A phenylalanine set in a loop, just after a pair of aspartates, was the most distinctive residue of the site on the target, a bacterial AMP-activated protein kinase glycogen-binding domain-containing protein. All structures and effects described here were predicted by computation and assessed at the interface, and none was measured.

Target sequence: MKSLMLIMLLLAALSGCASRHYVEQKTDSLVFSLQLAKATRVQFSSSTDNFVLHDTVKNSSGIWQLTVPLRSELKYFYIVDGSVYLPECRLKETDDFGSENCLYQP

Starting 80-residue minibinder: NDEEEDKKILKIFYEIKEFLKKLRQKVVKGEADKDILTILEKITEFLIEIAKKFSLSEEAKILINKLFIQILKIESKLSQ

Folding the sequences together gives this model.
Amino acid sequence: MKSLMLIMLLLAALSGCASRHYVEQKTDSLVFSLQLAKATRVQFSSSTDNFVLHDTVKNSSGIWQLTVPLRSELKYFYIVDGSVYLPECRLKETDDFGSENCLYQP
Amino acid sequence: NDEEEDKKILKIFYEIKEFLKKLRQKVVKGEADKDILTILEKITEFLIEIAKKFSLSEEAKILINKLFIQILKIESKLSQ
Repeated sequence: MKSLMLIMLLLAALSGCASRHYVEQKTDSLVFSLQLAKATRVQFSSSTDNFVLHDTVKNSSGIWQLTVPLRSELKYFYIVDGSVYLPECRLKETDDFGSENCLYQP
Repeated sequence: NDEEEDKKILKIFYEIKEFLKKLRQKVVKGEADKDILTILEKITEFLIEIAKKFSLSEEAKILINKLFIQILKIESKLSQ
């Protein structure tokens, strides 16, 4: 019983390390993806158009996606069900207000 | 005139920017209370009324959007 519980706890901890966020570079665009199957609304905001909010679209795999024009640098964040969400992105920057955004650079 | 009006609007928006920067610092330090949500709601209502009543310059449009975004970010942090 104790050994099985320990194995279950270790498996749960390993599952928590899985990436939920990624960005794919296409020829002339960037595809932003966020894996949150239980979310009911995911919005994206970026420096592409001065942080206008855009709805993303959930695919059949529970991944929320949005395509934007290719940029050499882009600042962004998500809104998940009305709350600001900053995923585990590789780079971050701090804005004029002292809040963080994810920073995309190739 | 339109130029004088724009300068007054921009000055107000920059003053709100500085206020929100200080308010965010209080929230980060855990010094915020429930009155902050009411203050943010009133600022939001004020900004919406300005945008309805006046034709905003491009600079004012960019700035007011940054103010709305930061209000949203502060509200989100308070709910954590």

That phenylalanine, target F97, was surrounded by binder K17, L20, K21 and R24 from helix 1 and L67 and Q70 from helix 3. Helix 3 also reached the target's N50 loop and its strand residues F77, I79 and V84. Each mutant was made from, and compared with, the incumbent, the best design up to that point. All swaps were in the binder.

Q70F replaced a helix 3 glutamine that lay against target F97 and hydrogen-bonded to S99. The sequence containing it was predicted to bind more loosely, and the starting design was retained. The phenylalanine still met F97 but could not bond to S99, and binder R24 and L72 lost some packing, suggesting that the ring also disturbed other contacts.

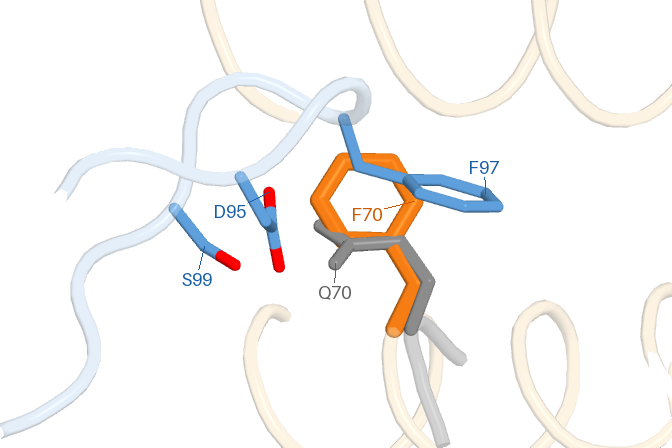
Q70F near target D95, F97 and S99, with the old side chain gray, the new one orange and target residues blue. Throughout, dashed lines are the polar contacts of just the one model drawn; the text follows the consensus of the predictions, so the two can differ.

R24Y changed a helix 1 arginine that lay along target F97, G98 and S99 and hydrogen-bonded to the G98 backbone. The prediction classed this mutant as affinity-enhancing, and it became the incumbent. Tyrosine covered G98 and S99, while binder I69 gained contact with target F51 and binder K73 lost its bond to S99. A flat ring may suit the backbone that a glycine leaves exposed.

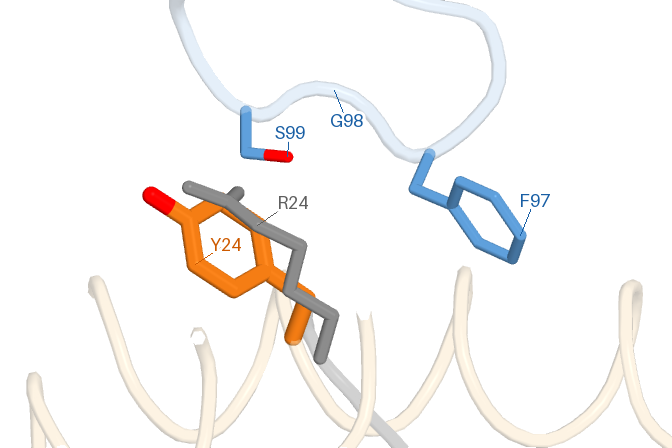
R24Y beside target F97, G98 and S99.

L72G removed a helix 3 side chain that rested on target I79 and V84. The modelled complex was likely far looser than the incumbent's, and the swap was discarded. The binder could not be placed reliably, so its contacts were unknown. Glycine probably both stripped cover from a hydrophobic patch and weakened the helix.

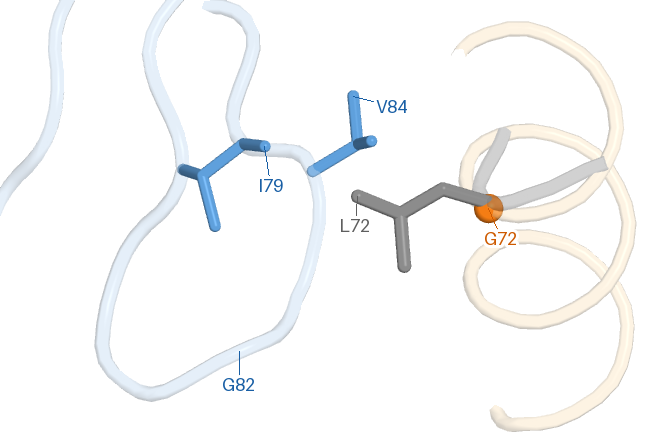
L72G with target I79, G82 and V84.

N65D/S76G altered two helix 3 residues that hydrogen-bonded to the target backbone, N65 at N50 and F51, and S76 at V84, which it also pressed against. This variant was predicted to bind far worse and was dropped. Neither new residue held a stable contact, and binder I62 parted from target N50. The lost backbone bonds plausibly mattered, although the swaps' effects could not be separated.

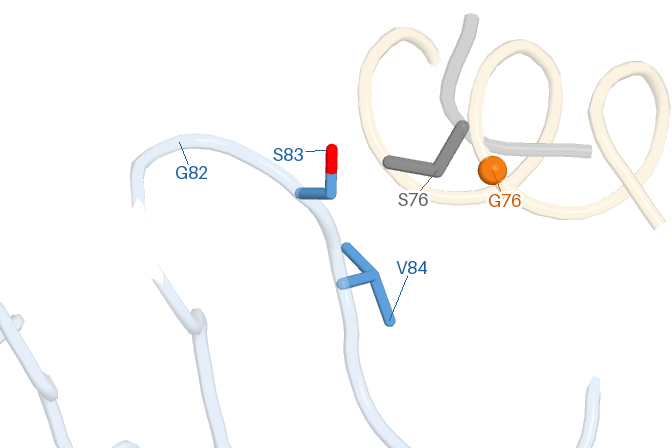
S76G beside target G82, S83 and V84.

I69M exchanged the helix 3 isoleucine that touched target F51 and F77. In computed binding, the mutant underperformed the incumbent by a wide margin. Methionine kept F77 but reached L53 in place of F51, and binder K73 regained its bond to target S99. A compact, branched side chain may fit this aromatic surface better than a long, flexible one.

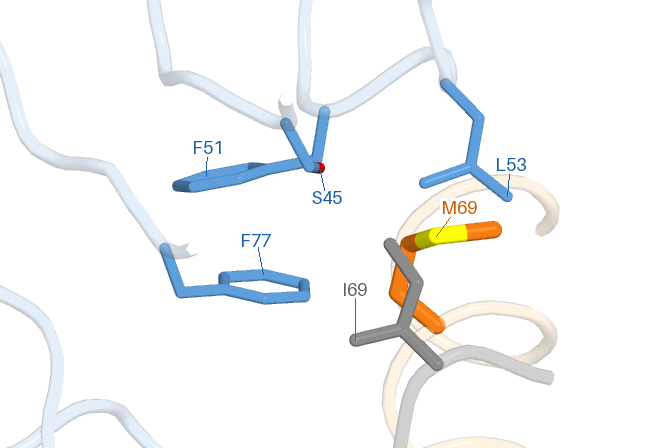
I69M among target S45, F51, L53 and F77.

Y24Q replaced the tyrosine lying over target G98 and S99. The resulting sequence was expected to bind more loosely, so tyrosine stayed. Glutamine touched G98 and hydrogen-bonded to S99, but that bond apparently did not repay the cost of ordering a flexible polar chain.

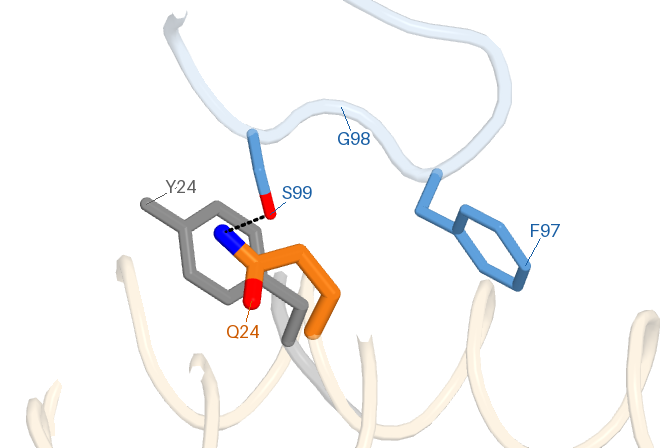
Y24Q with target F97, G98 and S99.

L20M/Q70H changed residues on helices 1 and 3 that both touched target F97, with Q70 also bonding to S99. The computed classification was affinity-reducing, and the pair was set aside. Both new side chains met F97, but histidine made no bond to S99, although binder K73 did. This resembled the loss seen with Q70F, though L20M may have contributed.

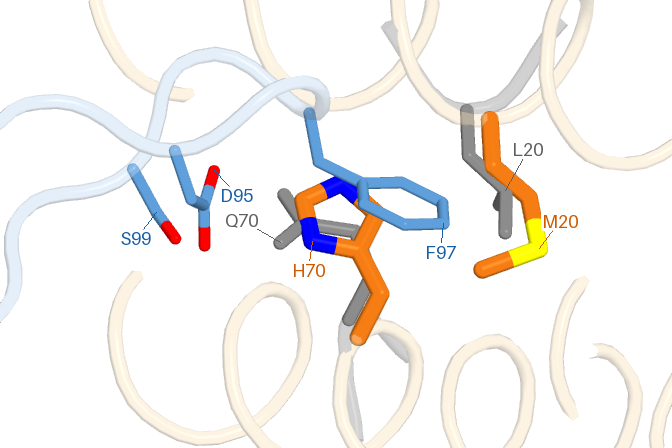
L20M/Q70H near target D95, F97 and S99.

K66Y put a ring in place of a helix 3 lysine that only grazed target F97. The predicted complex was likely about as tight as the incumbent's, and lysine was kept. Tyrosine lay against target D96 and F97 and hydrogen-bonded to D96, and binder K21, Y24 and Q25 gained contacts with that loop. Binder K17 and L67 lost packing, however, and Q70 lost its bond to S99, so the changes may have cancelled.

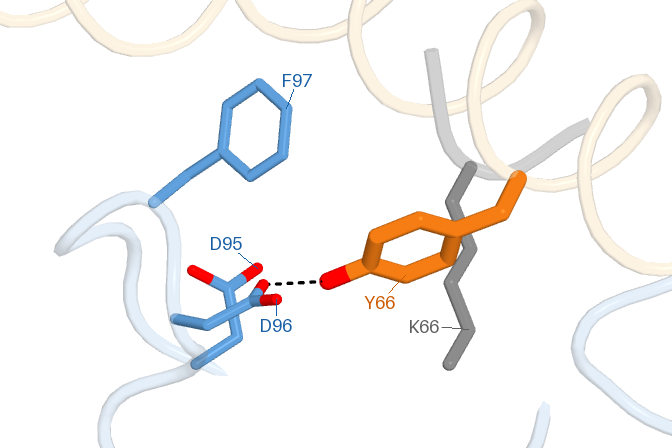
K66Y beside target D95, D96 and F97.

L67I/Q70E altered two helix 3 neighbours of target F97, including the glutamine bonded to S99. In the model this variant bound worse, and it was not adopted. Isoleucine scarcely reached F97, while glutamate kept the glutamine's contacts but brought a negative charge close to target D95. Repulsion, poorer packing or both could have been responsible.

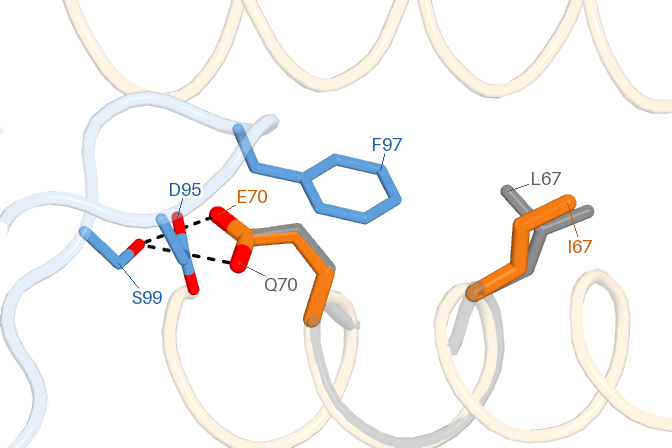
L67I/Q70E with target D95, F97 and S99.

Q70F was then made in the Y24 background, where the glutamine still touched target F97 and bonded to S99. Its predicted binding fell short of the incumbent's. The ring again kept F97 without the S99 bond. Binder K73 bonded to S99 instead, while L20 and I69 lost target F97 and F51, respectively. Position 70 appeared to prefer a neutral hydrogen-bonding partner to added bulk.

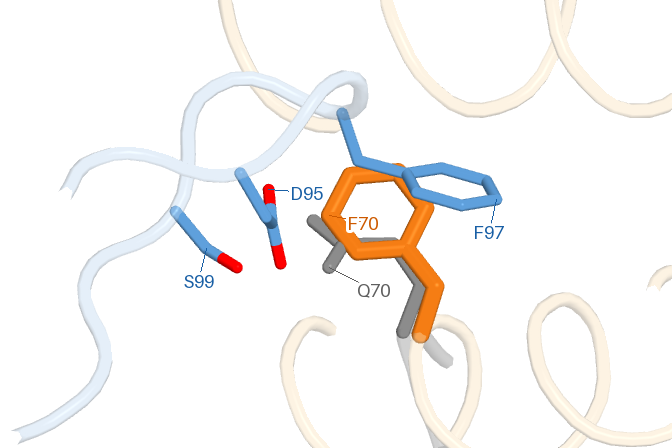
Q70F shown with target D95, F97 and S99.

I62A shortened a helix 3 residue that leaned on target N50. The alanine-containing sequence was computed to bind more loosely and was rejected. Alanine only brushed N50, and binder I69 shifted from target F51 to L53. Some bulk here probably helped seat the helix against the loop.

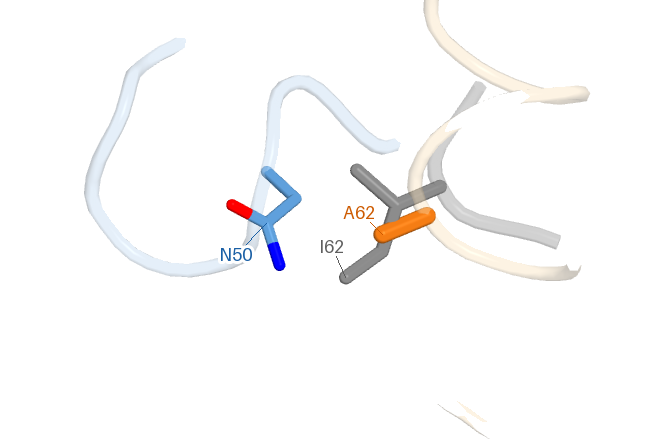
I62A next to target N50.

K21Q neutralized a helix 1 lysine that flanked target F97. The mutant was predicted to be affinity-reducing, and lysine remained. Glutamine retained F97 and added a hydrogen bond to the target D96 backbone, and binder K73 bonded to S99. These contacts did not explain the result, although losing a positive charge near target D95 and D96 may have mattered.

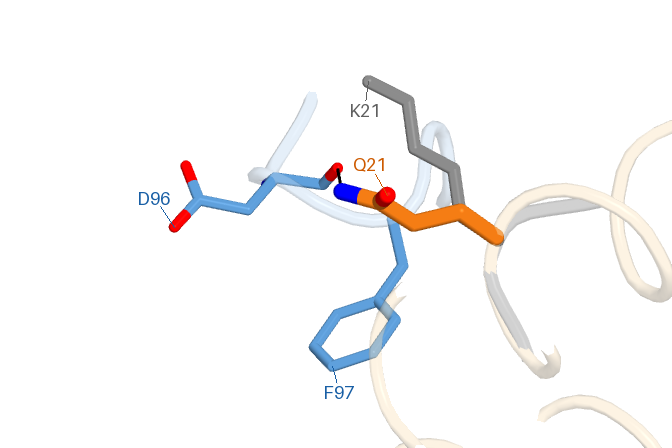
K21Q beside target D96 and F97.

K66L replaced the lysine at the fringe of target F97 with an aliphatic residue. The modelled complex was likely tighter than the incumbent's, and the swap was carried forward with R24Y. Leucine settled against target F51, presumably burying nonpolar surface without the exchange of contacts that accompanied tyrosine at this position.

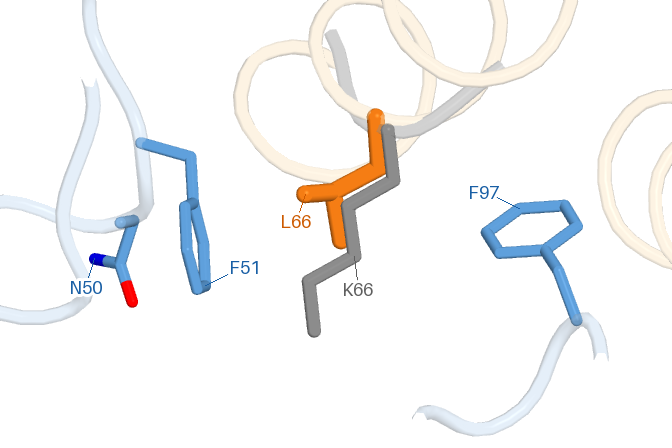
K66L with target N50, F51 and F97.

N65R/S76T changed the asparagine bonded to the backbone of target N50 and F51 and the serine bonded to that of V84. This variant was predicted to bind better and became the incumbent. Arginine kept the N50 bond, gave up the F51 bond and lay against V52, while threonine preserved the serine's contacts. Binder I69 no longer touched target F51. Added nonpolar surface alongside the backbone bonds may have helped, but neither swap could be credited alone.

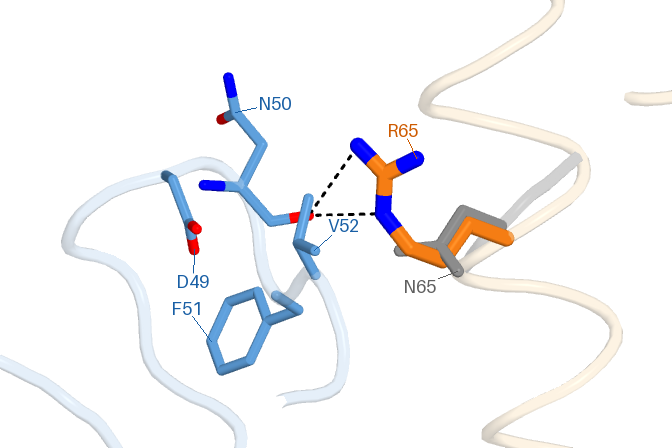
N65R beside target D49, N50, F51 and V52.

I62V/K73F trimmed the isoleucine on target N50 and replaced a helix 3 lysine that touched target F77 and V84, formed a salt bridge with D95 and hydrogen-bonded to N101. The mutant underperformed the incumbent in predicted binding. Valine still reached N50, and phenylalanine met F77, V84 and S99 without the lysine's polar interactions. Their loss was the likelier cause, though it was not isolated.

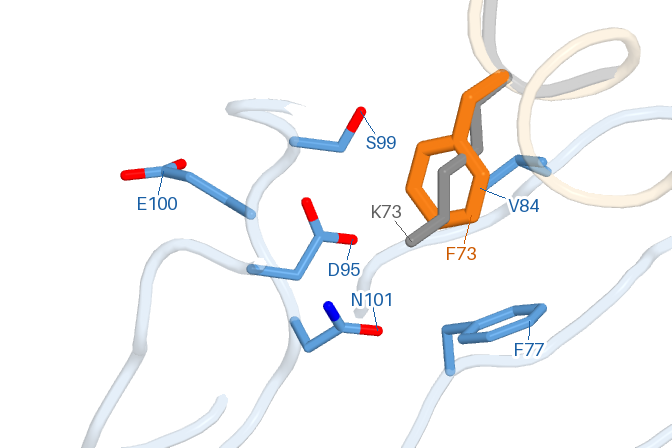
K73F among target F77, V84, D95, S99 and N101.

F54Y/F68K replaced two phenylalanines, in a binder loop and on helix 3, neither in lasting contact with the target. The sequence was predicted to bind with essentially unchanged tightness, and the incumbent stood. Binder K73 bonded to target S99, but the new residues also stayed clear of the interface, which probably explained the tolerance.

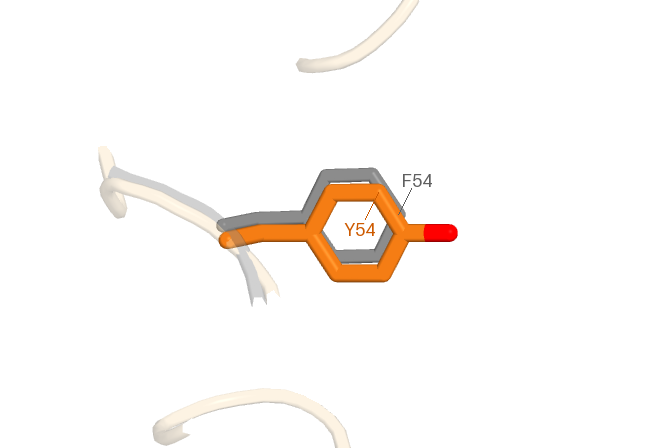
F54Y, with no target residue near enough to be drawn.

Y24T placed a small, branched residue where tyrosine covered target G98 and S99. The computed classification was affinity-neutral, and tyrosine was retained. Threonine touched F97 and G98, and binder K21 gained contact with target D96. A ring thus seemed dispensable, and tyrosine and threonine may have shared an advantage in being less flexible than arginine or glutamine.

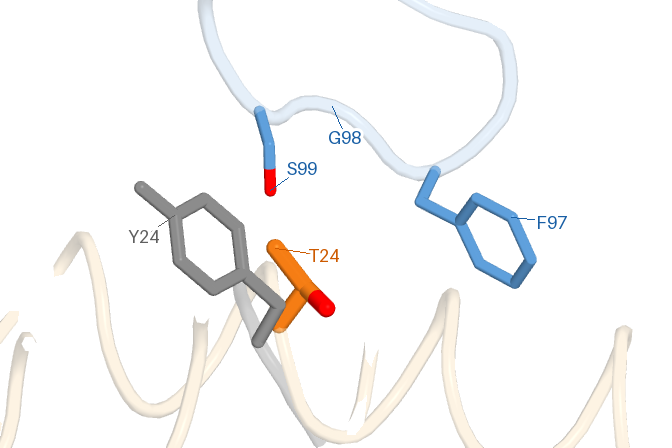
Y24T near target F97, G98 and S99.

I69S introduced a small polar residue where isoleucine rested on target F77. The predicted complex was likely far looser than the incumbent's, and the swap was rejected. Serine still touched F77, but binder R65 lost its bond to target N50 and binder L72 lost contact with target V84. Together with I69M, this suggested that isoleucine's shape helped position much of helix 3.

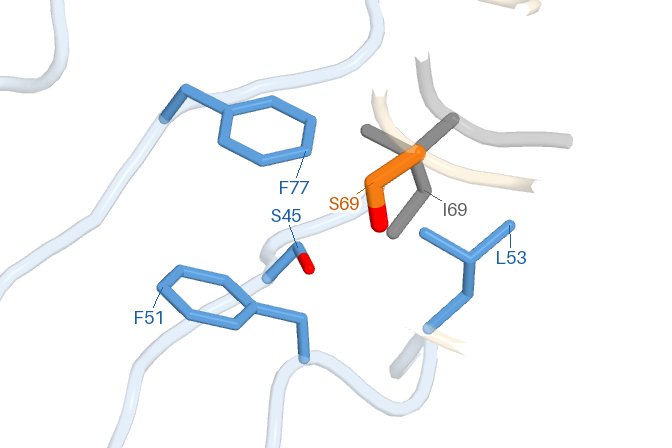
I69S among target S45, F51, L53 and F77.

The best design overall carried R24Y/N65R/K66L/S76T. It was predicted to bind far better than the starting design, and its interface was modelled with confidence.

Final sequence: NDEEEDKKILKIFYEIKEFLKKLYQKVVKGEADKDILTILEKITEFLIEIAKKFSLSEEAKILIRLLFIQILKIETKLSQ

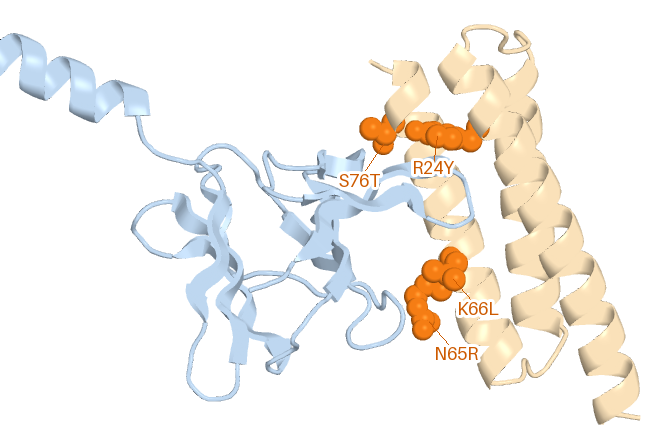
The final complex, with the target pale blue, the binder pale orange and side chains that differ from the start as orange spheres.

Taken together, the predictions favored a binder that laid aliphatic side chains along the target's hydrophobic surface: leucine at 66 against F51 and F97, isoleucine at 69 on F77, and leucine at 72 on I79 and V84. Target F97 was also enclosed by binder K17, L20, K21, L67 and Q70, while tyrosine or threonine at 24 suited the adjoining G98, and a bulky residue at 62 met target N50.

The favored polar contacts were a neutral glutamine at 70 bonded to target S99, lysines at 17 and 73 paired with target D96 and D95, and hydrogen bonds from 65 and 76 to the target backbone, for which arginine with threonine was the best pair tried. The largest predicted penalties came from reshaping I69, removing the L72 side chain, or losing the backbone bonds at 65 and 76 together. The predictions also disfavored alanine at 62, glutamine at 21 or 24 and phenylalanine at 70, as well as paired swaps that included histidine or glutamate at 70 or phenylalanine at 73.